# A nanobody against PqqD

The target is bacterial coenzyme PQQ synthesis protein D (PqqD).

Target sequence: MNLNQTVIFVETVFAQKVDGEMVLLDMESENYFGLDEVGTAIWQAMQEYGTLQEVFNALLEQYAVEEEVLKKDLSDFVDKLVESGLVEVKEN

Starting nanobody, numbered sequentially along the chain: QLQLVESGGGLVQAGGSLRLSCTASGSVIFMGWFRQGPGKEREFVAVIGVLSGDTYYVDSVKGRFTISRDNAKNTLYLQMNSLKSEDTAVYYCAALGLLEPLALYWGKGTRVTVSS

Folding the sequences together gives this model.
Amino acid sequence: MNLNQTVIFVETVFAQKVDGEMVLLDMESENYFGLDEVGTAIWQAMQEYGTLQEVFNALLEQYAVEEEVLKKDLSDFVDKLVESGLVEVKEN
Amino acid sequence: QLQLVESGGGLVQAGGSLRLSCTASGSVIFMGWFRQGPGKEREFVAVIGVLSGDTYYVDSVKGRFTISRDNAKNTLYLQMNSLKSEDTAVYYCAALGLLEPLALYWGKGTRVTVSS
């Protein structure tokens, strides 16, 4: 994961927030996923900001978390989404 | 267990219209339509988020099909206009239930045949 990258959302993934947690449905694979509170916050930040650097900065200001821990959690989350076919990453 | 009951399928000439219905027996957070044409894999048609009201359509039906819900009746609709022979398929209602465990449920399907 490179913080200068931008996340591209796969058009077949439909998302809806239920009781504070995001539920995702991939219409093409027919798979569904629930995100916990942390995953929901990351997903929503990716919807609001352009680059992963901007997402990282926004999450760091919002949560009391160590910079190194957030980098790893964000990287692990984005990599998992790419692996699952829910997002793609694009170089700036 | 969530039950989905479809209706409204039938035989129609190309250019015609049909409206499909699907009633859910319990709480749902997404409802949608999929279809399986002869010798083809099942494909996505349209989905609606029950809480948001947001809708999405496969490109091949945009402008011709409209998905909607009557929340009071817990009933999903698909209005199909300007039907083409390639729309011939068994149409399945699908829903993502709110009950635990989170699960995707399917109806038995309703057949739509579009004749030239």
């Amino acid at each position: 994961m490179n913080l200068n990258q931008t996340v591209i959302f796969v058009e077949t993934v439909f998302a809806q927030k239920v009781d504070g947690e995001m539920v995702l449905l991939d219409m093409e694979s027919e798979n569904y996923f629930g995100l916990d509170e942390v995953g929901t916050a990351i997903w929503q930040a990716m919807q609001e900001y352009g680059t992963l650097q901007e997402v990282f900065n926004a999450l760091l200001e919002q949560y009391a978390v160590e910079e190194e821990v957030l980098k790893k959690d964000l990287s692990d989350f984005v990599d998992k989404l790419v692996e699952s076919g829910l997002v793609e990453v694009k170089e700036n | 267990q969530l039950q989905l009951v479809e209706s409204g399928g039938g035989l129609v000439q190309a250019g015609g219209s049909l409206r499909l219905s699907c009633t859910a027996s319990g709480s749902v957070i997404f409802m949608g339509w999929f279809r399986q044409g002869p010798g083809k894999e099942r494909e996505f048609v349209a989905v609606i988020g029950v809480l948001s009201g947001d809708t999405y359509y496969v490109d091949s039906v945009k402008g011709r099909f409209t998905i909607s819900r009557d929340n009071a009746k817990n009933t999903l609709y698909l209005q199909m206009n300007s039907l083409k022979s390639e729309d011939t398929a068994v149409y399945y209602c699908a829903a993502l239930g709110l009950l635990e465990p989170l699960a995707l449920y399917w109806g038995k399907g309703t057949r739509v045949t579009v004749s030239s």

All structures, and every judgment of how a mutation affects binding, are computed rather than measured.

## The strands bearing target Phe14, Gln16 and Tyr32

The first candidate combines p.Gly49Ala and p.Leu51Phe in the second binding loop (CDR2) with p.Leu102Arg in the third (CDR3). Binder Gly49 grazes target Phe14 and Gln16, Leu51 meets target Gln16 and Val18, and Leu102 rests on target Val23 and Tyr32. Carrying these mutations, the modelled complex appears about as stable as the starting design, which is retained. Ala49 fits more closely while Arg102 loses target Val23, so gains and losses may cancel.

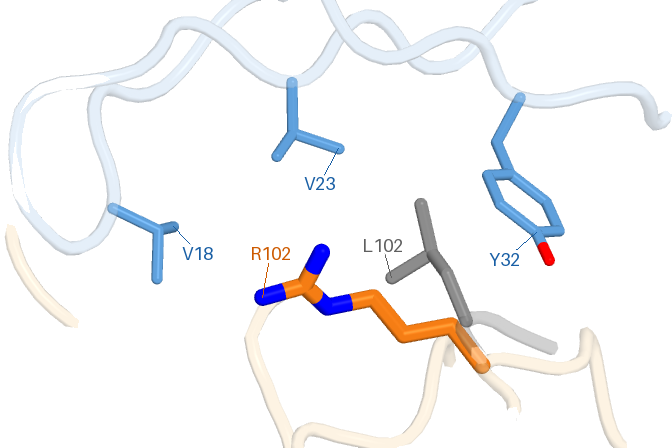
Mutation p.Leu102Arg beside target Val18, Val23 and Tyr32, with the old side chain gray, the new one orange and target residues blue. These views use one predicted model apiece and draw its polar contacts as dashes; the text counts only contacts that most of the models share.

Next, p.Asp54Asn and p.Ala103Ser alter an aspartate lying against target Phe14 and an alanine brushing target Tyr32. The computed verdict is reduced binding, and both are dropped. No reliable model of the complex emerges to explain why.

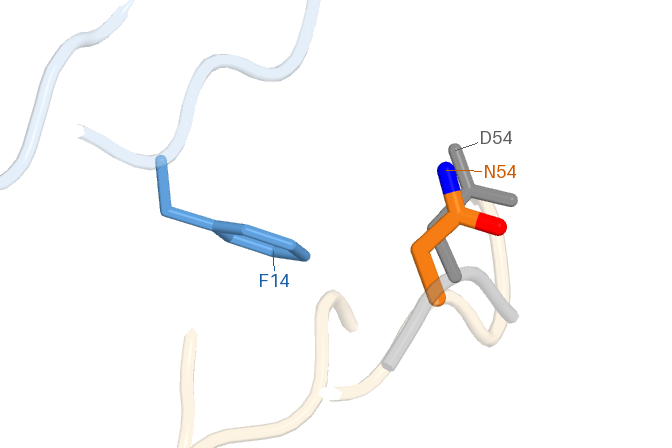
Mutation p.Asp54Asn beside target Phe14.

In CDR2, p.Gly49Asn and p.Val50Ala replace the loosely engaged glycine and a valine that makes a backbone hydrogen bond to target Gln16. Adding them is predicted to tighten binding, giving a new best design so far. Asn49 hydrogen-bonds to target Gln16, perhaps outweighing the backbone bonds lost at binder positions 29, 50 and 51.

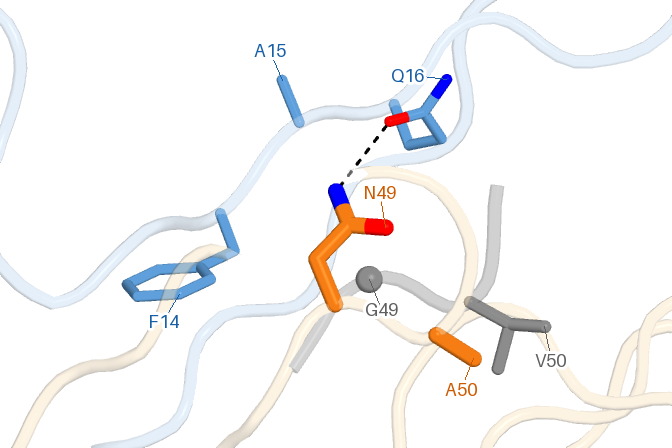
Mutations p.Gly49Asn and p.Val50Ala with target Phe14, Ala15 and Gln16.

Binder Leu51 now touches only target Gln16, and Glu100 in CDR3 has no lasting partner. If p.Leu51Phe and p.Glu100Arg are introduced, binding is expected to improve, so both are kept. Phe51 spans target Gln16 and Val18, and Arg100 forms a salt bridge with target Glu21. Either the broader ring or the charge pair could be responsible.

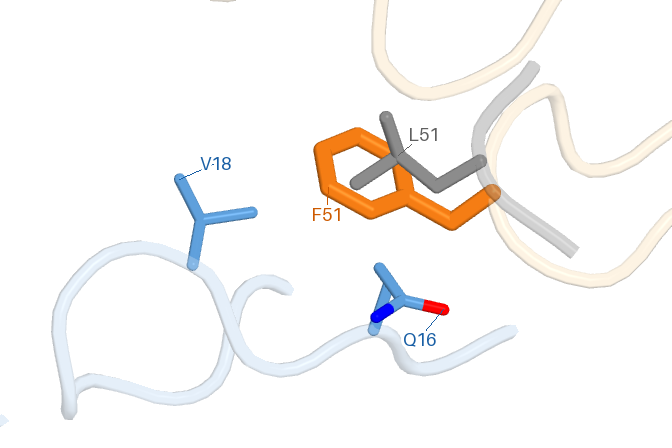
Mutation p.Leu51Phe beside target Gln16 and Val18.

The next candidate joins p.Phe30His, p.Asn49Leu and p.Tyr56Gln. Phe30, in the first binding loop (CDR1), covers target Phe14, Ala15, Gln16 and Leu25. Asn49 bonds to target Gln16, while Tyr56 bonds to target Glu11 and lies against Thr12 and Phe14. With all three replaced, the modelled complex appears far less stable than the best design so far, and they are discarded. Its geometry is uncertain, but two large rings and a hydrogen-bonding amide are plausibly too much to lose.

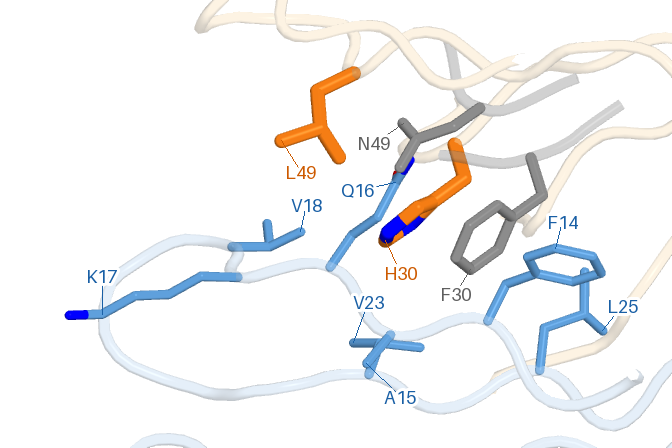
Mutations p.Phe30His and p.Asn49Leu among target residues including Phe14, Gln16 and Leu25.

The pair p.Phe51Leu and p.Leu102Ile changes the ring over target Gln16 and Val18 and the leucine on target Val23 and Tyr32. The predicted verdict is greatly reduced binding, and neither stays. Leu51 no longer reaches target Val18, and Ile102 loses target Tyr32. Both remain hydrophobic, which suggests that shape matters too.

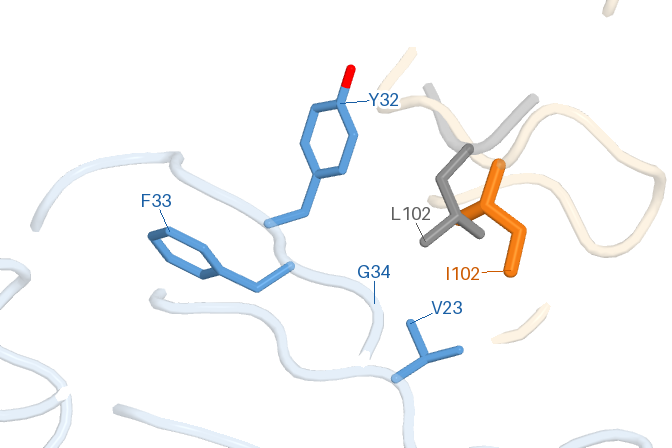
Mutation p.Leu102Ile with target Val23, Tyr32, Phe33 and Gly34.

## The edges near target Glu11 and Glu30

With p.Tyr56Phe and p.Leu104Lys, the tyrosine bonded to target Glu11 loses its hydroxyl, and the CDR3 leucine against target Glu30 and Tyr32 gives way to a charge. Adding these should make binding much weaker in the model, so they are set aside. Phe56 loses target Glu11, while Lys104 gains a salt bridge to target Glu30 and a hydrogen bond to its backbone. These links may not repay the lost bond or the cost of stripping water from lysine.

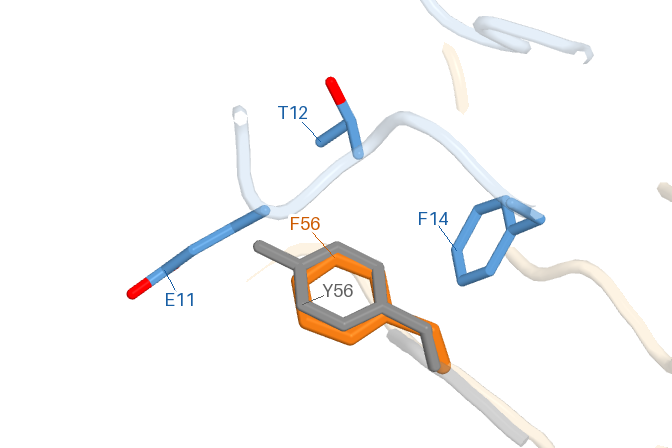
Mutation p.Tyr56Phe beside target Glu11, Thr12 and Phe14.

Alone, p.Ala103Phe enlarges a CDR3 residue that skims target Tyr32. If it is introduced, predicted binding stays about the same, and alanine is retained. The ring makes only glancing contact too, so its bulk probably adds little buried surface.

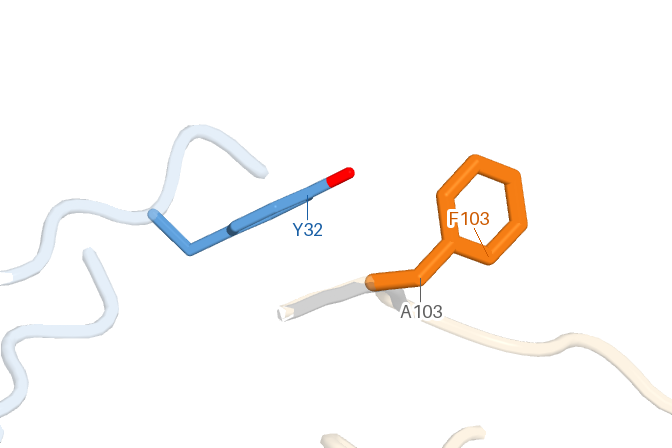
Mutation p.Ala103Phe beside target Tyr32.

## The patch around target Phe14, Leu25 and Met27

The mutations p.Phe30Ile and p.Leu104Tyr replace the ring over target Phe14, Ala15, Gln16 and Leu25 and the leucine beside target Glu30 and Tyr32. Carrying both, the computed complex appears far less stable, and the candidate is dropped. The binder cannot be placed reliably; isoleucine may cover too little, or tyrosine may crowd its site.

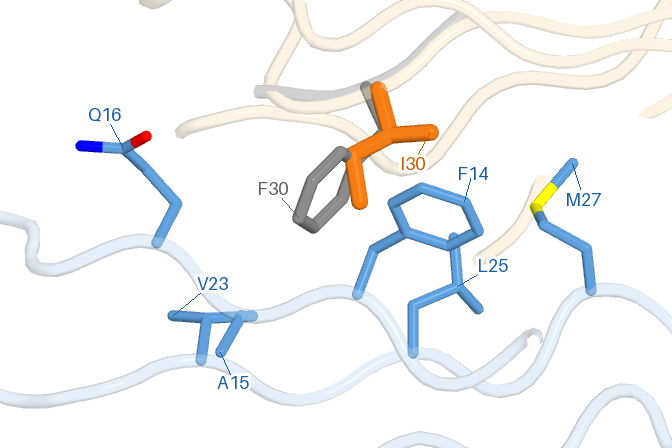
Mutation p.Phe30Ile among target residues including Phe14, Gln16 and Leu25.

Next, p.Phe30Gly removes the same ring, while p.Val47His changes a valine at the base of CDR2 that touches target Phe14 and Met27. The verdict is sharply reduced predicted binding, and neither is kept. No dependable structure results, but both mutations plausibly deprive this patch of nonpolar partners.

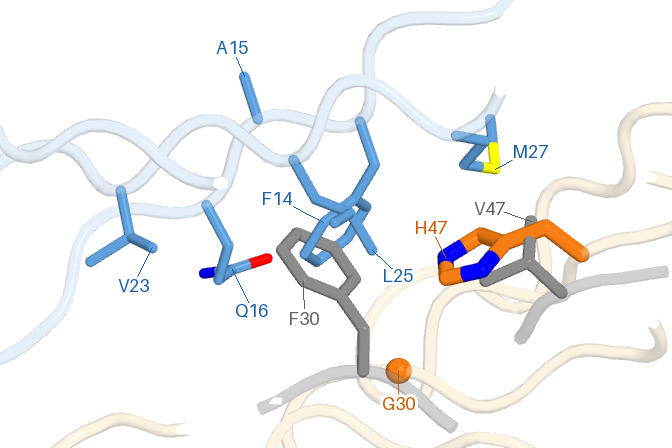
Mutations p.Phe30Gly and p.Val47His with target residues including Phe14, Leu25 and Met27.

The single mutation p.Val47Pro revisits that valine on target Phe14 and Met27. Adding it is expected to make binding tighter, and it joins the best design so far. Pro47 keeps both partners, while binder Phe44 gains target Thr12 and binder Asn49 gains target Phe14. The compact, rigid proline may help its neighbours settle against the target.

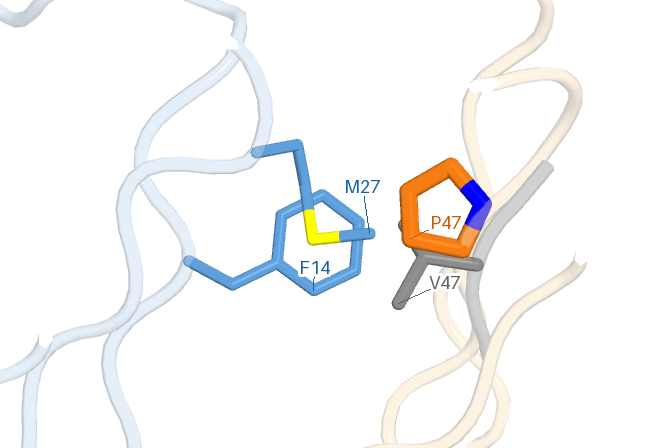
Mutation p.Val47Pro beside target Phe14 and Met27.

Binder Asp54 now only brushes target Phe14, while Tyr56 meets target Glu11, Thr12 and Phe14. If p.Asp54Tyr and p.Tyr56Met are introduced, computed binding is essentially unchanged, and they are not adopted. Tyr54 lies against target Phe14, but Met56 gives up target Glu11, possibly an even trade.

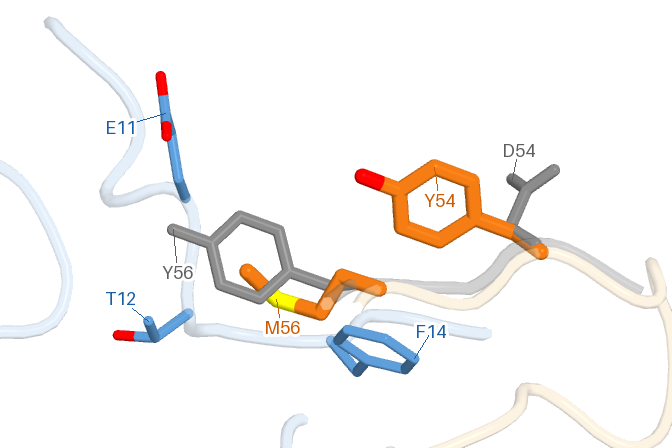
Mutations p.Tyr56Met and p.Asp54Tyr with target Glu11, Thr12 and Phe14.

## The surface around target Gln16, Val18 and Val23

The mutation p.Leu102Asp puts a carboxylate where leucine contacts target Val23 and Tyr32. Carrying it, the modelled complex appears far less stable, so leucine stays. No trustworthy arrangement is found, but a short, charged side chain probably suits these largely nonpolar partners poorly. The arginine tolerated here earlier, alongside other mutations, has a longer hydrocarbon stem.

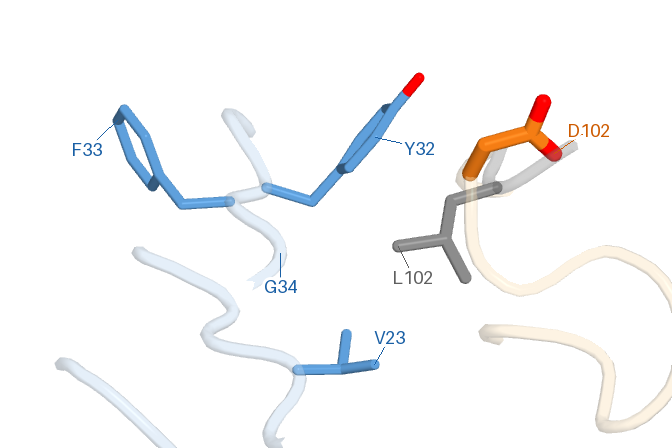
Mutation p.Leu102Asp with target Val23, Tyr32, Phe33 and Gly34.

In CDR1, p.Ile29Ser shortens a side chain that rests on target Gln16, Val18 and Val23. The computed verdict is much weaker binding, and isoleucine is retained. The new contacts are uncertain, though small, polar serine is unlikely to cover the two valines as well.

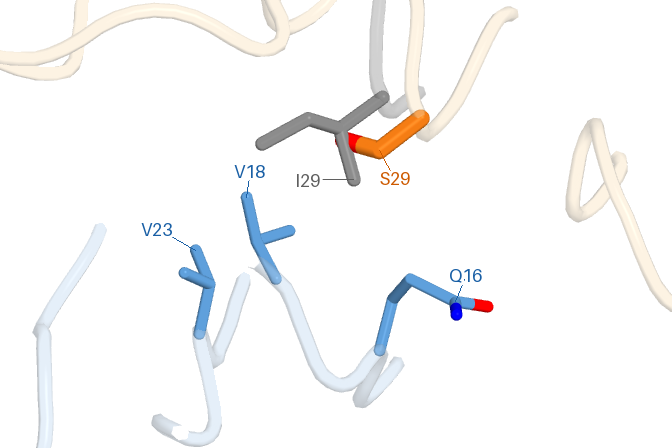
Mutation p.Ile29Ser beside target Gln16, Val18 and Val23.

Three side chains shrink in p.Asn49Gly, p.Leu96Val and p.Leu98Val. Asn49 engages target Phe14 and Gln16, and the two CDR3 leucines touch target Tyr32 and Val18, respectively. Adding the set is predicted to weaken binding greatly, and it is discarded. Lost reach is a plausible cause, although no clear structure is available and no single mutation can be blamed.

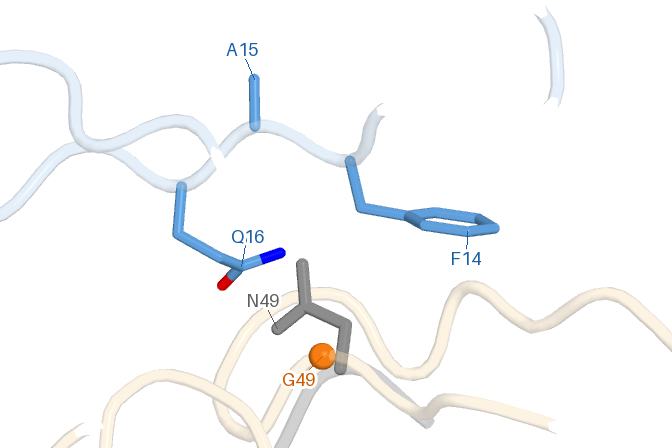
Mutation p.Asn49Gly beside target Phe14, Ala15 and Gln16.

Another candidate combines p.Phe30Tyr, p.Phe51His and p.Ala103Ile. Phe30 now covers target Val23 as well as its earlier partners, Phe51 spans target Gln16 and Val18, and Ala103 skims target Tyr32. If these are introduced, binding is expected to fall steeply, so none is kept. The binding geometry is unresolved; more polar rings may be costly to bury.

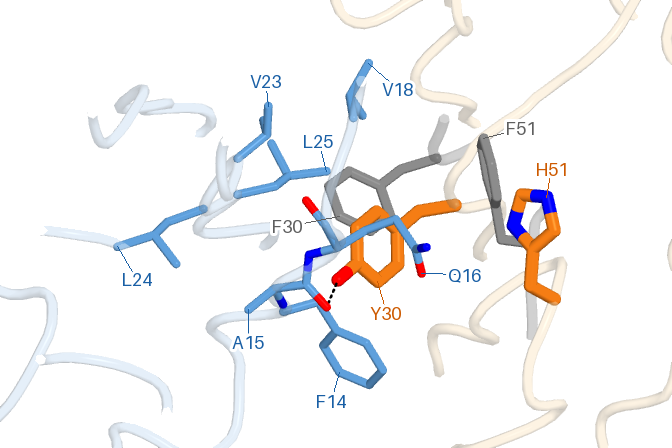
Mutations p.Phe30Tyr and p.Phe51His among target residues including Phe14, Gln16, Val18 and Leu25.

## The flanks of target Phe14

The mutations p.Asp54Tyr, p.Tyr56Ile and p.Leu99Gly replace the aspartate grazing target Phe14, the tyrosine on target Glu11, Thr12 and Phe14, and a CDR3 leucine with no regular partner. Carrying them, the modelled complex appears more stable and becomes the best design so far. Tyr54 contacts target Phe14 and hydrogen-bonds to the backbone of target Glu11, while Ile56 keeps target Thr12 and Phe14. Gly99 makes no lasting contact, and binder Arg100 loses its salt bridge. Isoleucine may accommodate Tyr54 better than methionine does, or glycine may relax CDR3.

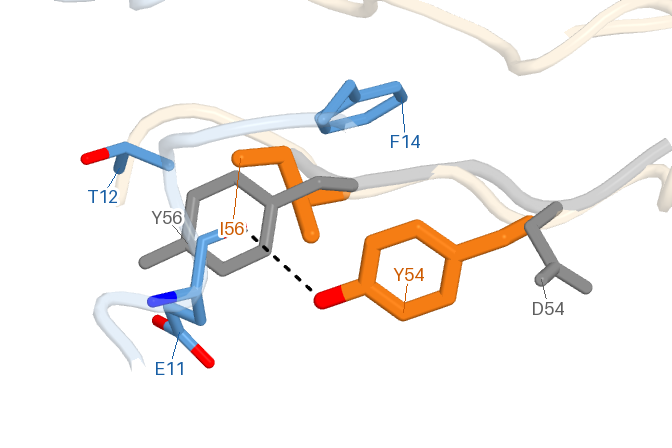
Mutations p.Tyr56Ile and p.Asp54Tyr with target Glu11, Thr12 and Phe14.

The pair p.Pro47Phe and p.Leu102Lys alters the proline on target Phe14 and Met27 and the leucine on target Val23 and Tyr32. The predicted verdict is greatly reduced binding, and both are dropped. Phe47 additionally reaches target Leu25, but Lys102 loses target Val23, and binder Phe30, Leu98 and Leu104 also shed contacts. The larger ring may wedge the surfaces apart, with lysine possibly adding to the loss.

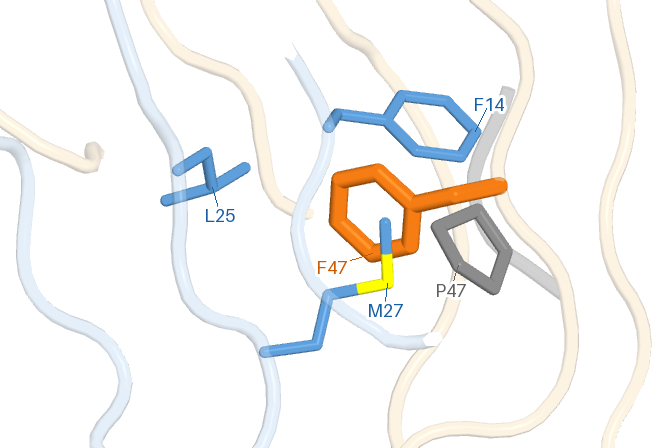
Mutation p.Pro47Phe beside target Phe14, Leu25 and Met27.

## The whole interface

The best design overall carries p.Val47Pro, p.Gly49Asn, p.Val50Ala, p.Leu51Phe, p.Asp54Tyr, p.Tyr56Ile, p.Leu99Gly and p.Glu100Arg, and is predicted to bind far better than the starting nanobody.

Final sequence: QLQLVESGGGLVQAGGSLRLSCTASGSVIFMGWFRQGPGKEREFVAPINAFSGYTIYVDSVKGRFTISRDNAKNTLYLQMNSLKSEDTAVYYCAALGLGRPLALYWGKGTRVTVSS

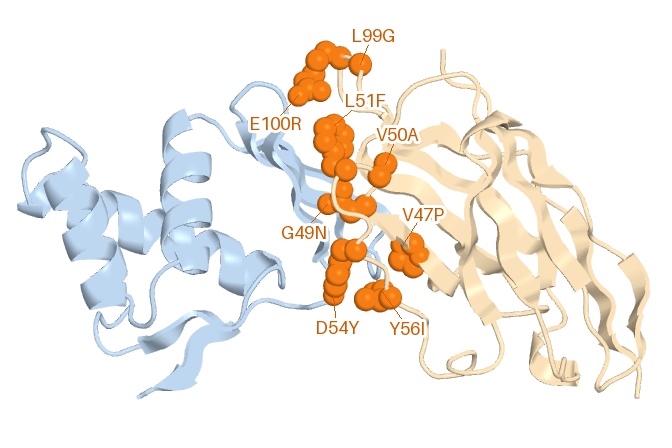
The whole final complex, with the target pale blue, the binder pale orange and side chains that differ from the start as orange spheres.

The predictions favor a closely fitted, mostly hydrophobic cover for the target's strands. Binder Ile29 and Leu102, both on target Val23, have the clearest support, since replacing either alone with a short polar or acidic residue is very costly. Phe30 also seems central, although it is only ever changed alongside other residues. Binder Phe51 and Leu98 cover target Val18, and binder Leu96 and Leu104 cover target Tyr32.

Around target Phe14, the models favor a compact proline at binder position 47 and accept Tyr54 paired with Ile56. Polar contacts complete the fit: binder Asn49 with target Gln16, Tyr54 with the backbone of target Glu11, and the unaltered framework Arg42 with target Glu30.

The predictions argue against small polar residues at binder positions 29 and 102 and, less directly, against replacing Phe30 or Leu104 or placing a bulky ring at 47. Extra bulk at 103 brings no evident benefit, and a new salt bridge does not guarantee better predicted binding.